# Side-chain substitutions in a minibinder against an HxlR family regulator

This site on an HxlR family transcriptional regulator from Acinetobacter posed a mixed chemical problem. Aliphatic side chains lay among charged residues and loops with exposed backbone, so a binder had to cover nonpolar surface while leaving polar groups paired or solvated.

Target sequence: MADFMKENAETLSEDDQCNLMFIVALKNAMNVINGKWKLAIVATMIKQPRRFNEIERLLQGITPRMISKELKELELNNVVEKIESHDETTGKTTSMYDLTSSGRRLEKLMVQMAVWGQEHKESLK

Starting minibinder, 94 residues: SRSEERRRALEEEIKKIEESDDAKSPLGQALLRVVRALLEIVDNEEGAELVDVFIKLLRDAKDDDDKISAYNMGAAFVAAYGSDSALDFLLAPQ

Modelled complex:
Amino acid sequence: MADFMKENAETLSEDDQCNLMFIVALKNAMNVINGKWKLAIVATMIKQPRRFNEIERLLQGITPRMISKELKELELNNVVEKIESHDETTGKTTSMYDLTSSGRRLEKLMVQMAVWGQEHKESLK
Amino acid sequence: SRSEERRRALEEEIKKIEESDDAKSPLGQALLRVVRALLEIVDNEEGAELVDVFIKLLRDAKDDDDKISAYNMGAAFVAAYGSDSALDFLLAPQ
Repeated sequence: MADFMKENAETLSEDDQCNLMFIVALKNAMNVINGKWKLAIVATMIKQPRRFNEIERLLQGITPRMISKELKELELNNVVEKIESHDETTGKTTSMYDLTSSGRRLEKLMVQMAVWGQEHKESLK
Repeated sequence: SRSEERRRALEEEIKKIEESDDAKSPLGQALLRVVRALLEIVDNEEGAELVDVFIKLLRDAKDDDDKISAYNMGAAFVAAYGSDSALDFLLAPQ
């Protein structure tokens, strides 16, 4: 996908090439936030890493299968990463999910989108 | 103040739920917990404006799906900006 878009950009005018690359970048960002659950799952991790079962307990109406699917997609997009947490007291290692640096840059965008979206909905009434 | 307005709005929503048939349902009880947890963040420098978003979502809810969406937004806000104790309260066994 990216190579195809780059090749087509190289045959366009310089302004059209920039516009095409911007649109592709915007579409990539939208894919990260697309869907009912991705933003909610990201929000659960803003403060700290979370275990799978903590995400499940925080959210209503989502199945463990769907959480796993959404987490895999977020990992593929480099928004979330799986980390190991070792408890020296018990000797146990647990898997947790945390935001990558790219994922943490979403926080202010998410807040602004939430505020804008609700204000926009009110304006349509 | 803005914090006081948000607190009053959240307390109003608590009363509405407690006086409704929702008070008897698991979803209504979950909503009560998230609204009470959100009281903790009305004074925060970050995230307090999201209480406004939550209140509008809850007030506009027309069915259980809307209420679940509002709950999930509120729970995410508590997880993101609330204290550990607010989150523990939200997740406490019923």

All structures and binding outcomes here were computed predictions, with nothing measured experimentally. Each variant made one substitution in the reference, meaning the best design so far, and was compared with it. Only improvements were carried forward.

## Y71R

Binder Y71, on helix 4, rested against target Q60. With arginine there, predicted binding was essentially unchanged, and the starting design remained the reference. R71 kept the Q60 contact and hydrogen-bonded to the target's L58 backbone. Other contacts formed and disappeared elsewhere, possibly offsetting any benefit from this bond.

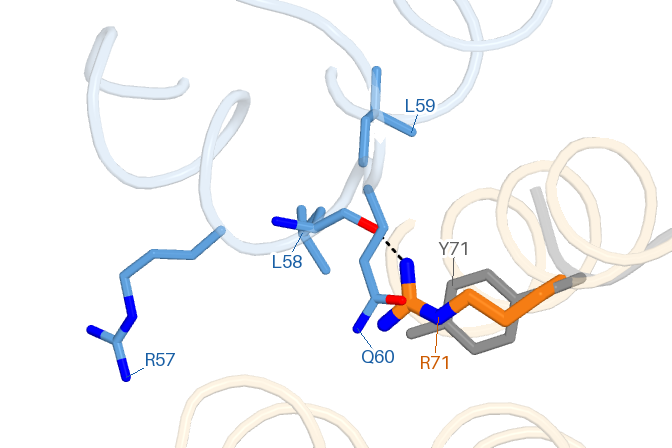
Y71R near target R57, L58, L59 and Q60, with the old side chain gray, the new one orange and target residues blue. Throughout, dashed lines are the polar contacts of just the one model drawn; the description keeps to bonds found in a majority of the models.

## L87V

On binder helix 5, L87 lay against target L58. The valine variant was a better predicted binder and became the reference. V87 only grazed target R50 and L58, but binder L90 now met L58, binder A79 exchanged L58 for target T44, and binder D60 gained a salt bridge to target K121. The shorter side chain may have let its neighbours settle more favorably.

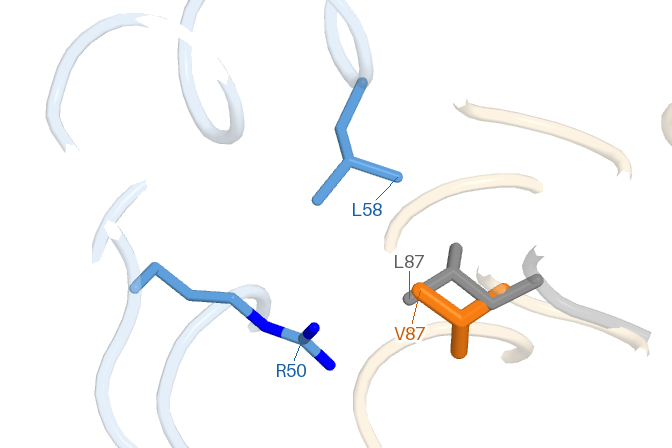
L87V beside target R50 and L58.

## A79Y

Binder A79, on helix 4, touched target T44 and hydrogen-bonded through its backbone to target R50. Tyrosine made predicted binding much weaker. The variant could not be placed reliably, so its contacts were unknown. A ring probably could not fit where the backbone approached the target so closely.

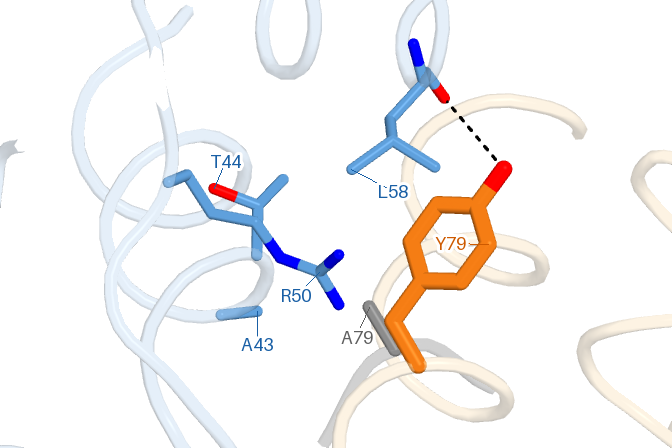
A79Y among target A43, T44, R50 and L58.

## R2D

R2, on binder helix 1, had no consistent contact with the target. Substituting aspartate left predicted binding about the same, and the change was not kept. D2 found no steady partner either, which likely explained why reversing the charge mattered so little.

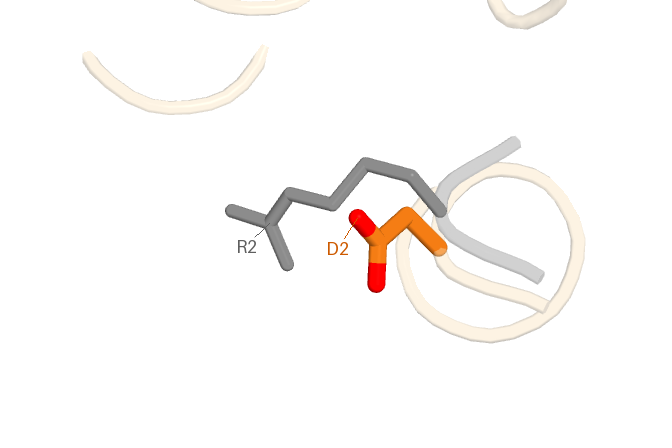
R2D, with no target residue near enough to draw.

## G82D

The backbone of G82, in the binder loop after helix 4, hydrogen-bonded to target K47. The aspartate variant was a far poorer predicted binder, without a trustworthy bound arrangement. Although a carboxylate could in principle pair with lysine, this turn may have required backbone angles or a close approach that only glycine readily allows.

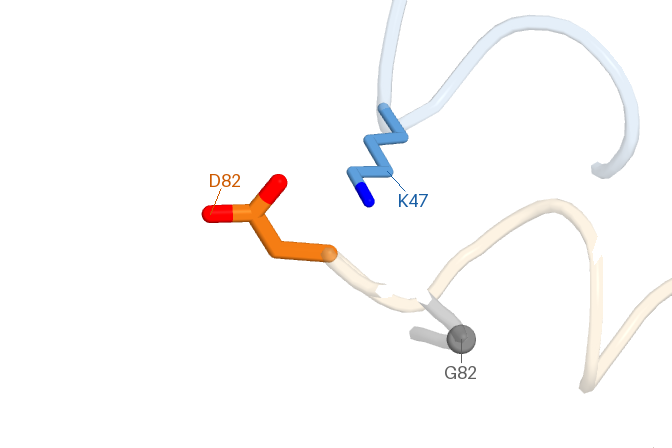
G82D near target K47, with the variant laid onto the reference pose.

## A75Q

Binder A75, on helix 4, made only glancing contact with target L58. With glutamine, the modelled interface deteriorated sharply, and no dependable complex emerged. The light contact of alanine evidently did not guarantee spare room, and a longer polar side chain may have crowded the target's leucine.

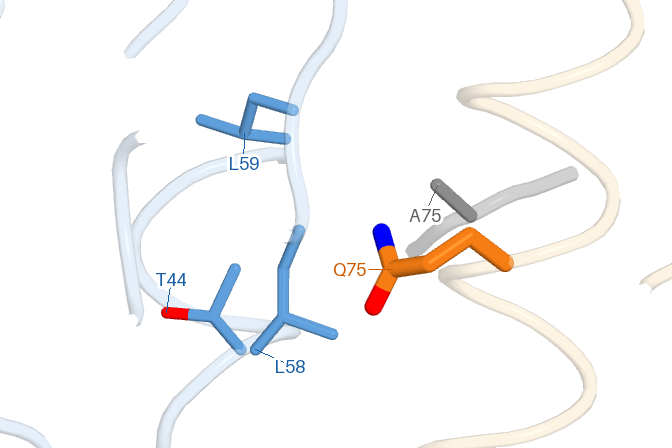
A75Q with target T44, L58 and L59.

## L50K

L50, on binder helix 3, sat against target V111. The lysine variant was predicted to bind far worse, and its position on the target was uncertain. Placing a charge against a nonpolar valine probably carried a desolvation cost that nothing repaid.

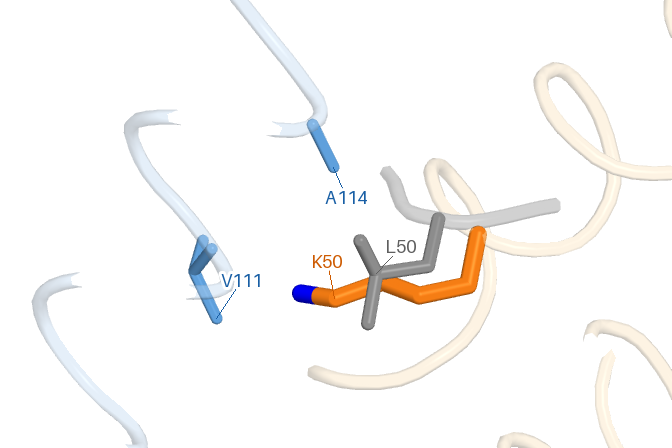
L50K facing target V111 and A114.

## L50A

Alanine next replaced binder L50, the partner of target V111. Predicted binding was much weaker, again without a reliable placement. Since alanine added no charge, the result suggested that leucine's nonpolar bulk mattered in itself.

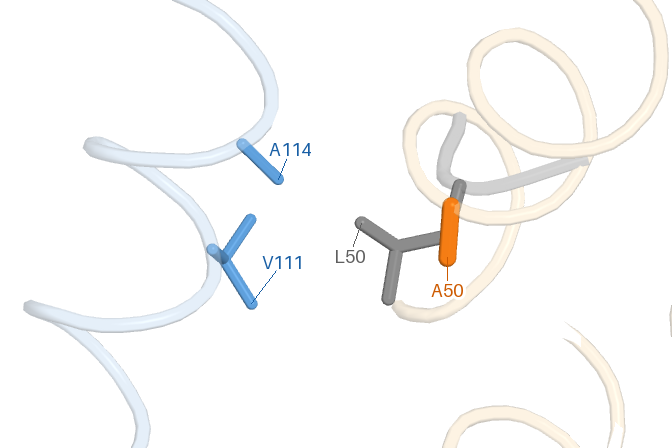
L50A facing target V111 and A114.

## D60E

Binder D60, on helix 3, formed salt bridges with target K121 and K125 while lying near the like-charged E122. Lengthening it to glutamate gave a poorer predicted binder. E60 had the same partners, so the contacts did not explain the loss.

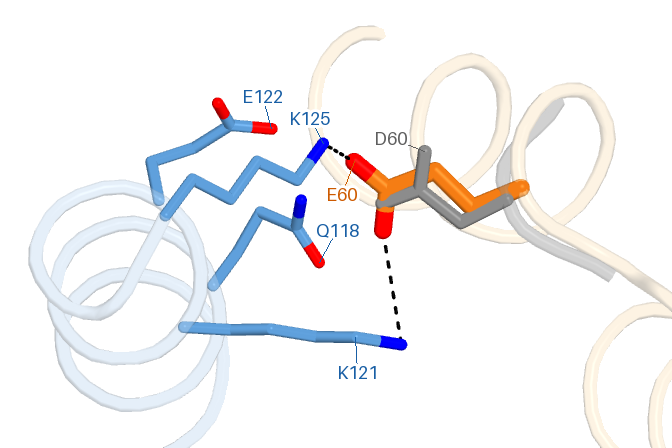
D60E among target Q118, K121, E122 and K125.

## Y71R with L87V present

Arginine again replaced binder Y71, which lay against target Q60, this time in the reference carrying V87. The modelled interface improved, and this variant became the reference. R71 once more touched Q60 and hydrogen-bonded to the target's L58 backbone, while binder I68 lost contact with Q60. The same bond had brought no net gain earlier, so its value may have depended on the repacking around L58 that accompanied L87V.

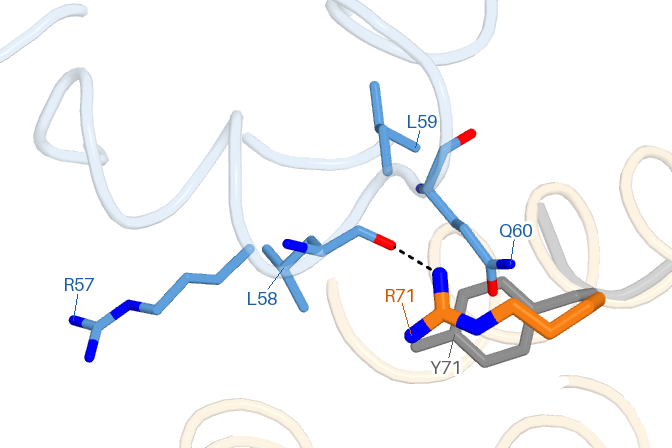
Y71R in the L87V background, near target R57, L58, L59 and Q60.

## K56L

K56, on binder helix 3, lay along target Q118 and E122. With leucine, predicted binding was weaker. L56 touched target Q118 and K121, and although some contacts appeared elsewhere, binder V53 lost target V115 and Q118. That loss, or the removal of a positive charge near E122, may have been responsible.

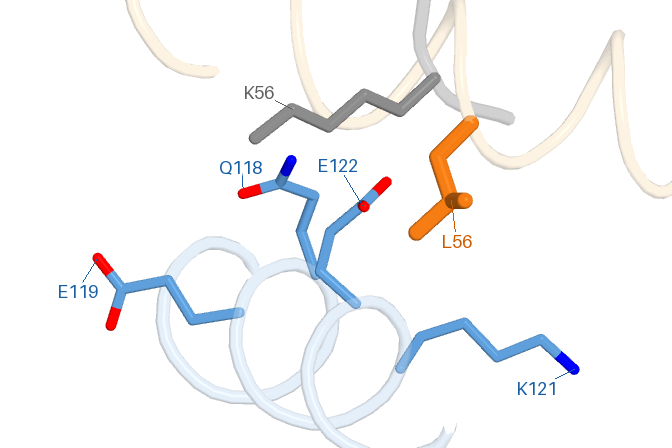
K56L beside target Q118, E119, K121 and E122.

## L50F

Binder L50, in contact with target V111, was enlarged to phenylalanine. This variant was predicted to bind worse. F50 still met V111, and binder helix 4 gained contacts with target A40 and A43, but binder V53 parted from target V115 and Q118. The ring probably preserved nonpolar contact at the price of displacing helix 3.

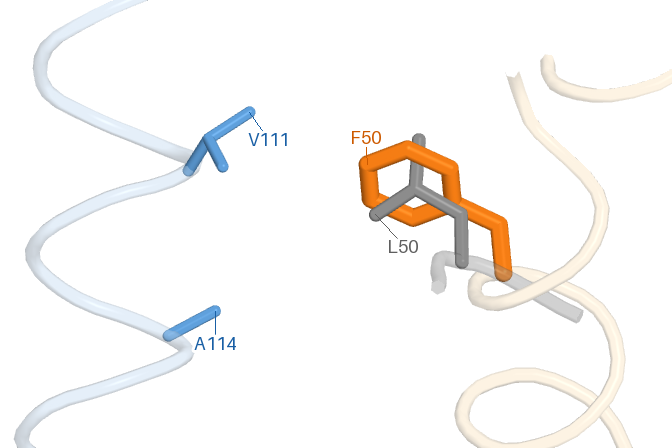
L50F facing target V111 and A114.

## E49N

E49, on binder helix 3, only brushed target V115. Asparagine there produced a much poorer predicted binder. N49 had no persistent target contact, binder V53 lost target Q118, and binder E46 no longer lay near target E107. Helix 3 may have shifted, but the contacts did not account for so large an effect.

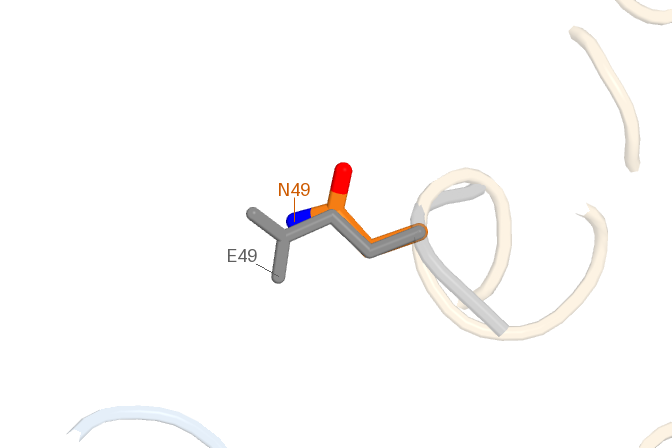
E49N, with the old binder laid onto the new pose and no target residue close enough to draw.

## L50P

Proline took the place of binder L50 opposite target V111. The modelled interface deteriorated greatly. P50 scarcely reached V111, and further along the helix, binder V53 lost target Q118 and binder D60 lost its salt bridge to target K125. Proline, which is compact and lacks a backbone NH, likely both reduced packing and disturbed the helix.

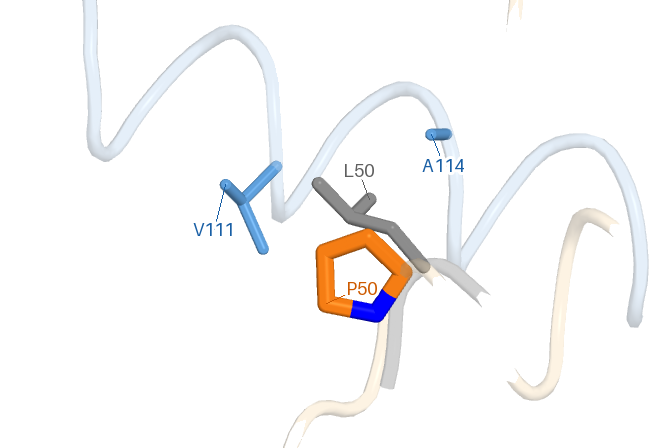
L50P facing target V111 and A114.

## L57A

Binder L57, on helix 3, made marginal contact with target Q118. Predicted binding was stronger with alanine, and the variant became the reference. A57 touched Q118 just as lightly, so the contacts offered no explanation. Removing bulk may have eased the seating of the helix.

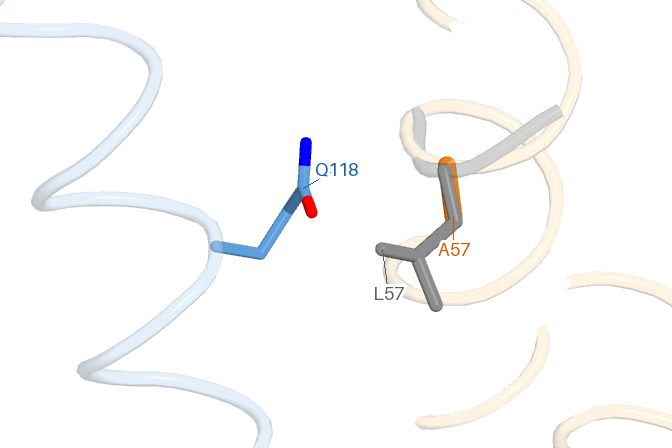
L57A near target Q118.

## Q94S

Q94, at the binder's C-terminus, had no stable partner on the target. The serine variant was predicted to bind about equally well and was not retained. S94 likewise made no lasting contact, consistent with a tail outside the interface.

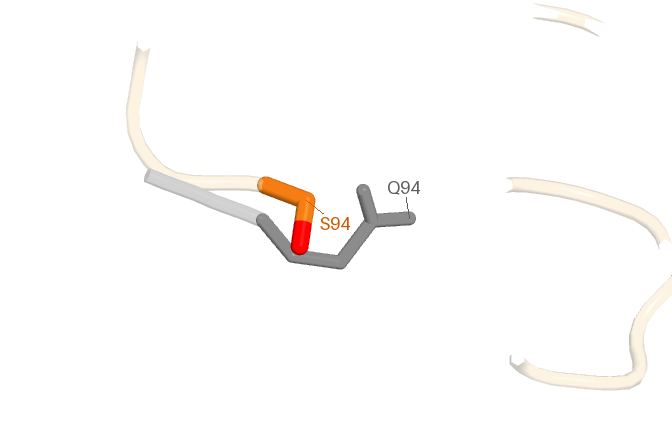
Q94S, with no target residue within drawing range.

## Y81L

Y81, on binder helix 4, both leaned on target E107 and hydrogen-bonded to it. Leucine made the design a far poorer predicted binder, with no credible docking geometry. The loss of the hydroxyl, the ring or both was the likely cause, and this substitution could not distinguish them.

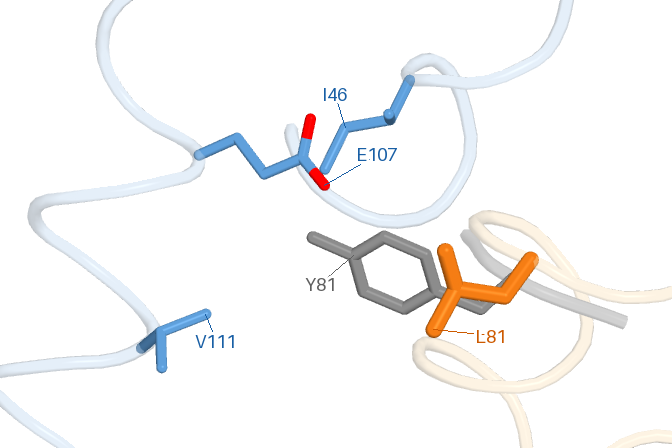
Y81L among target I46, E107 and V111.

## N72R

Binder N72, on helix 4, nestled against target L59 and Q60 and hydrogen-bonded to the Q60 backbone. With arginine, predicted binding was far weaker, and the complex could not be modelled with confidence. Arginine was probably too long to reproduce the short amide's fit against this loop, although it suited the adjacent position.

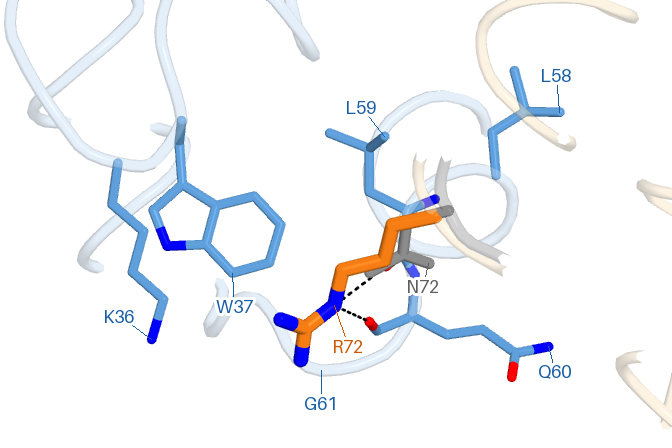
N72R with target K36, W37, L58, L59, Q60 and G61.

## G82Q

Glutamine replaced binder G82, the loop residue whose backbone bonded to target K47. The variant was predicted to bind much worse and had no well-defined placement. Neutral glutamine thus fared like acidic aspartate, pointing to the presence of a side chain, more than its charge, as the problem.

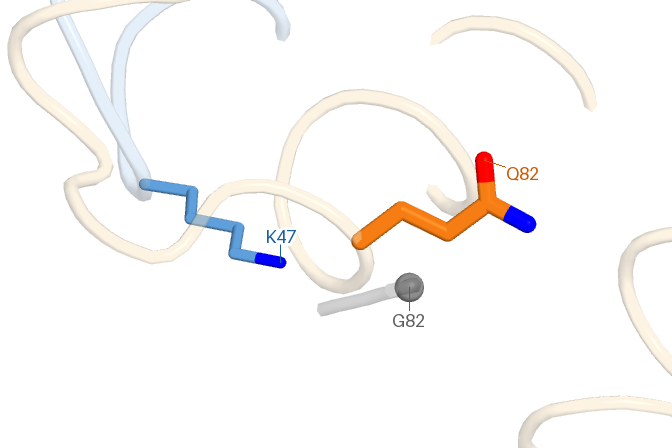
G82Q near target K47, with the variant laid onto the reference pose.

## The resulting design and the target's preferences

The best design carried L87V, Y71R and L57A. It was a far better predicted binder than the start, and its interface was modelled with confidence.

Final sequence: SRSEERRRALEEEIKKIEESDDAKSPLGQALLRVVRALLEIVDNEEGAELVDVFIKALRDAKDDDDKISARNMGAAFVAAYGSDSAVDFLLAPQ

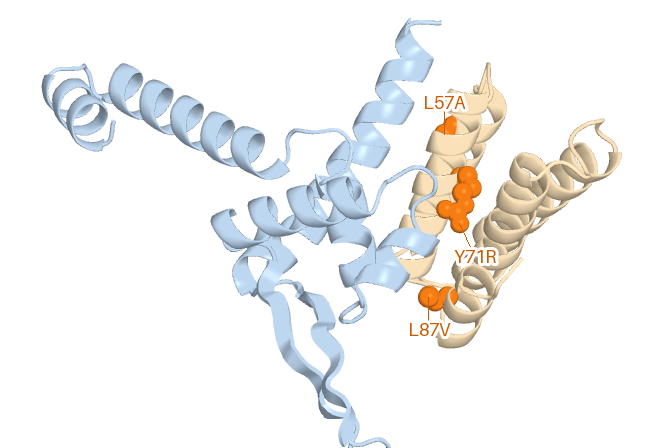
The final complex, with the target pale blue, the binder pale orange and the side chains from L57A, Y71R and L87V as orange spheres.

On binder helix 3, the predictions favored a medium-sized aliphatic residue against target V111, with L50 outperforming smaller, aromatic, charged and helix-breaking replacements. Binder V53 covered target A114, V115 and Q118, and several poorer variants lost part of that contact. Binder E49, K56 and D60 were each preferred to the alternative tried, with the short acid at 60 pairing with target K125.

On helix 4 and the following loop, the predictions favored hydrogen-bonding side chains interspersed with small ones. Binder R71, in the presence of V87, and N72 engaged the target backbone at L58 and Q60, while binder Y81 offered a ring and hydroxyl to target E107. Binder A75, A79 and G82 appeared to need to stay small.

At the margins, alanine at binder position 57 and valine at 87 were preferred to leucine, with binder L90 and L91 covering target L58. The substitutions near the termini made little difference. The changes to avoid, by these predictions, were added bulk at binder positions 72, 75, 79 and 82, and the loss of E49, L50 or Y81.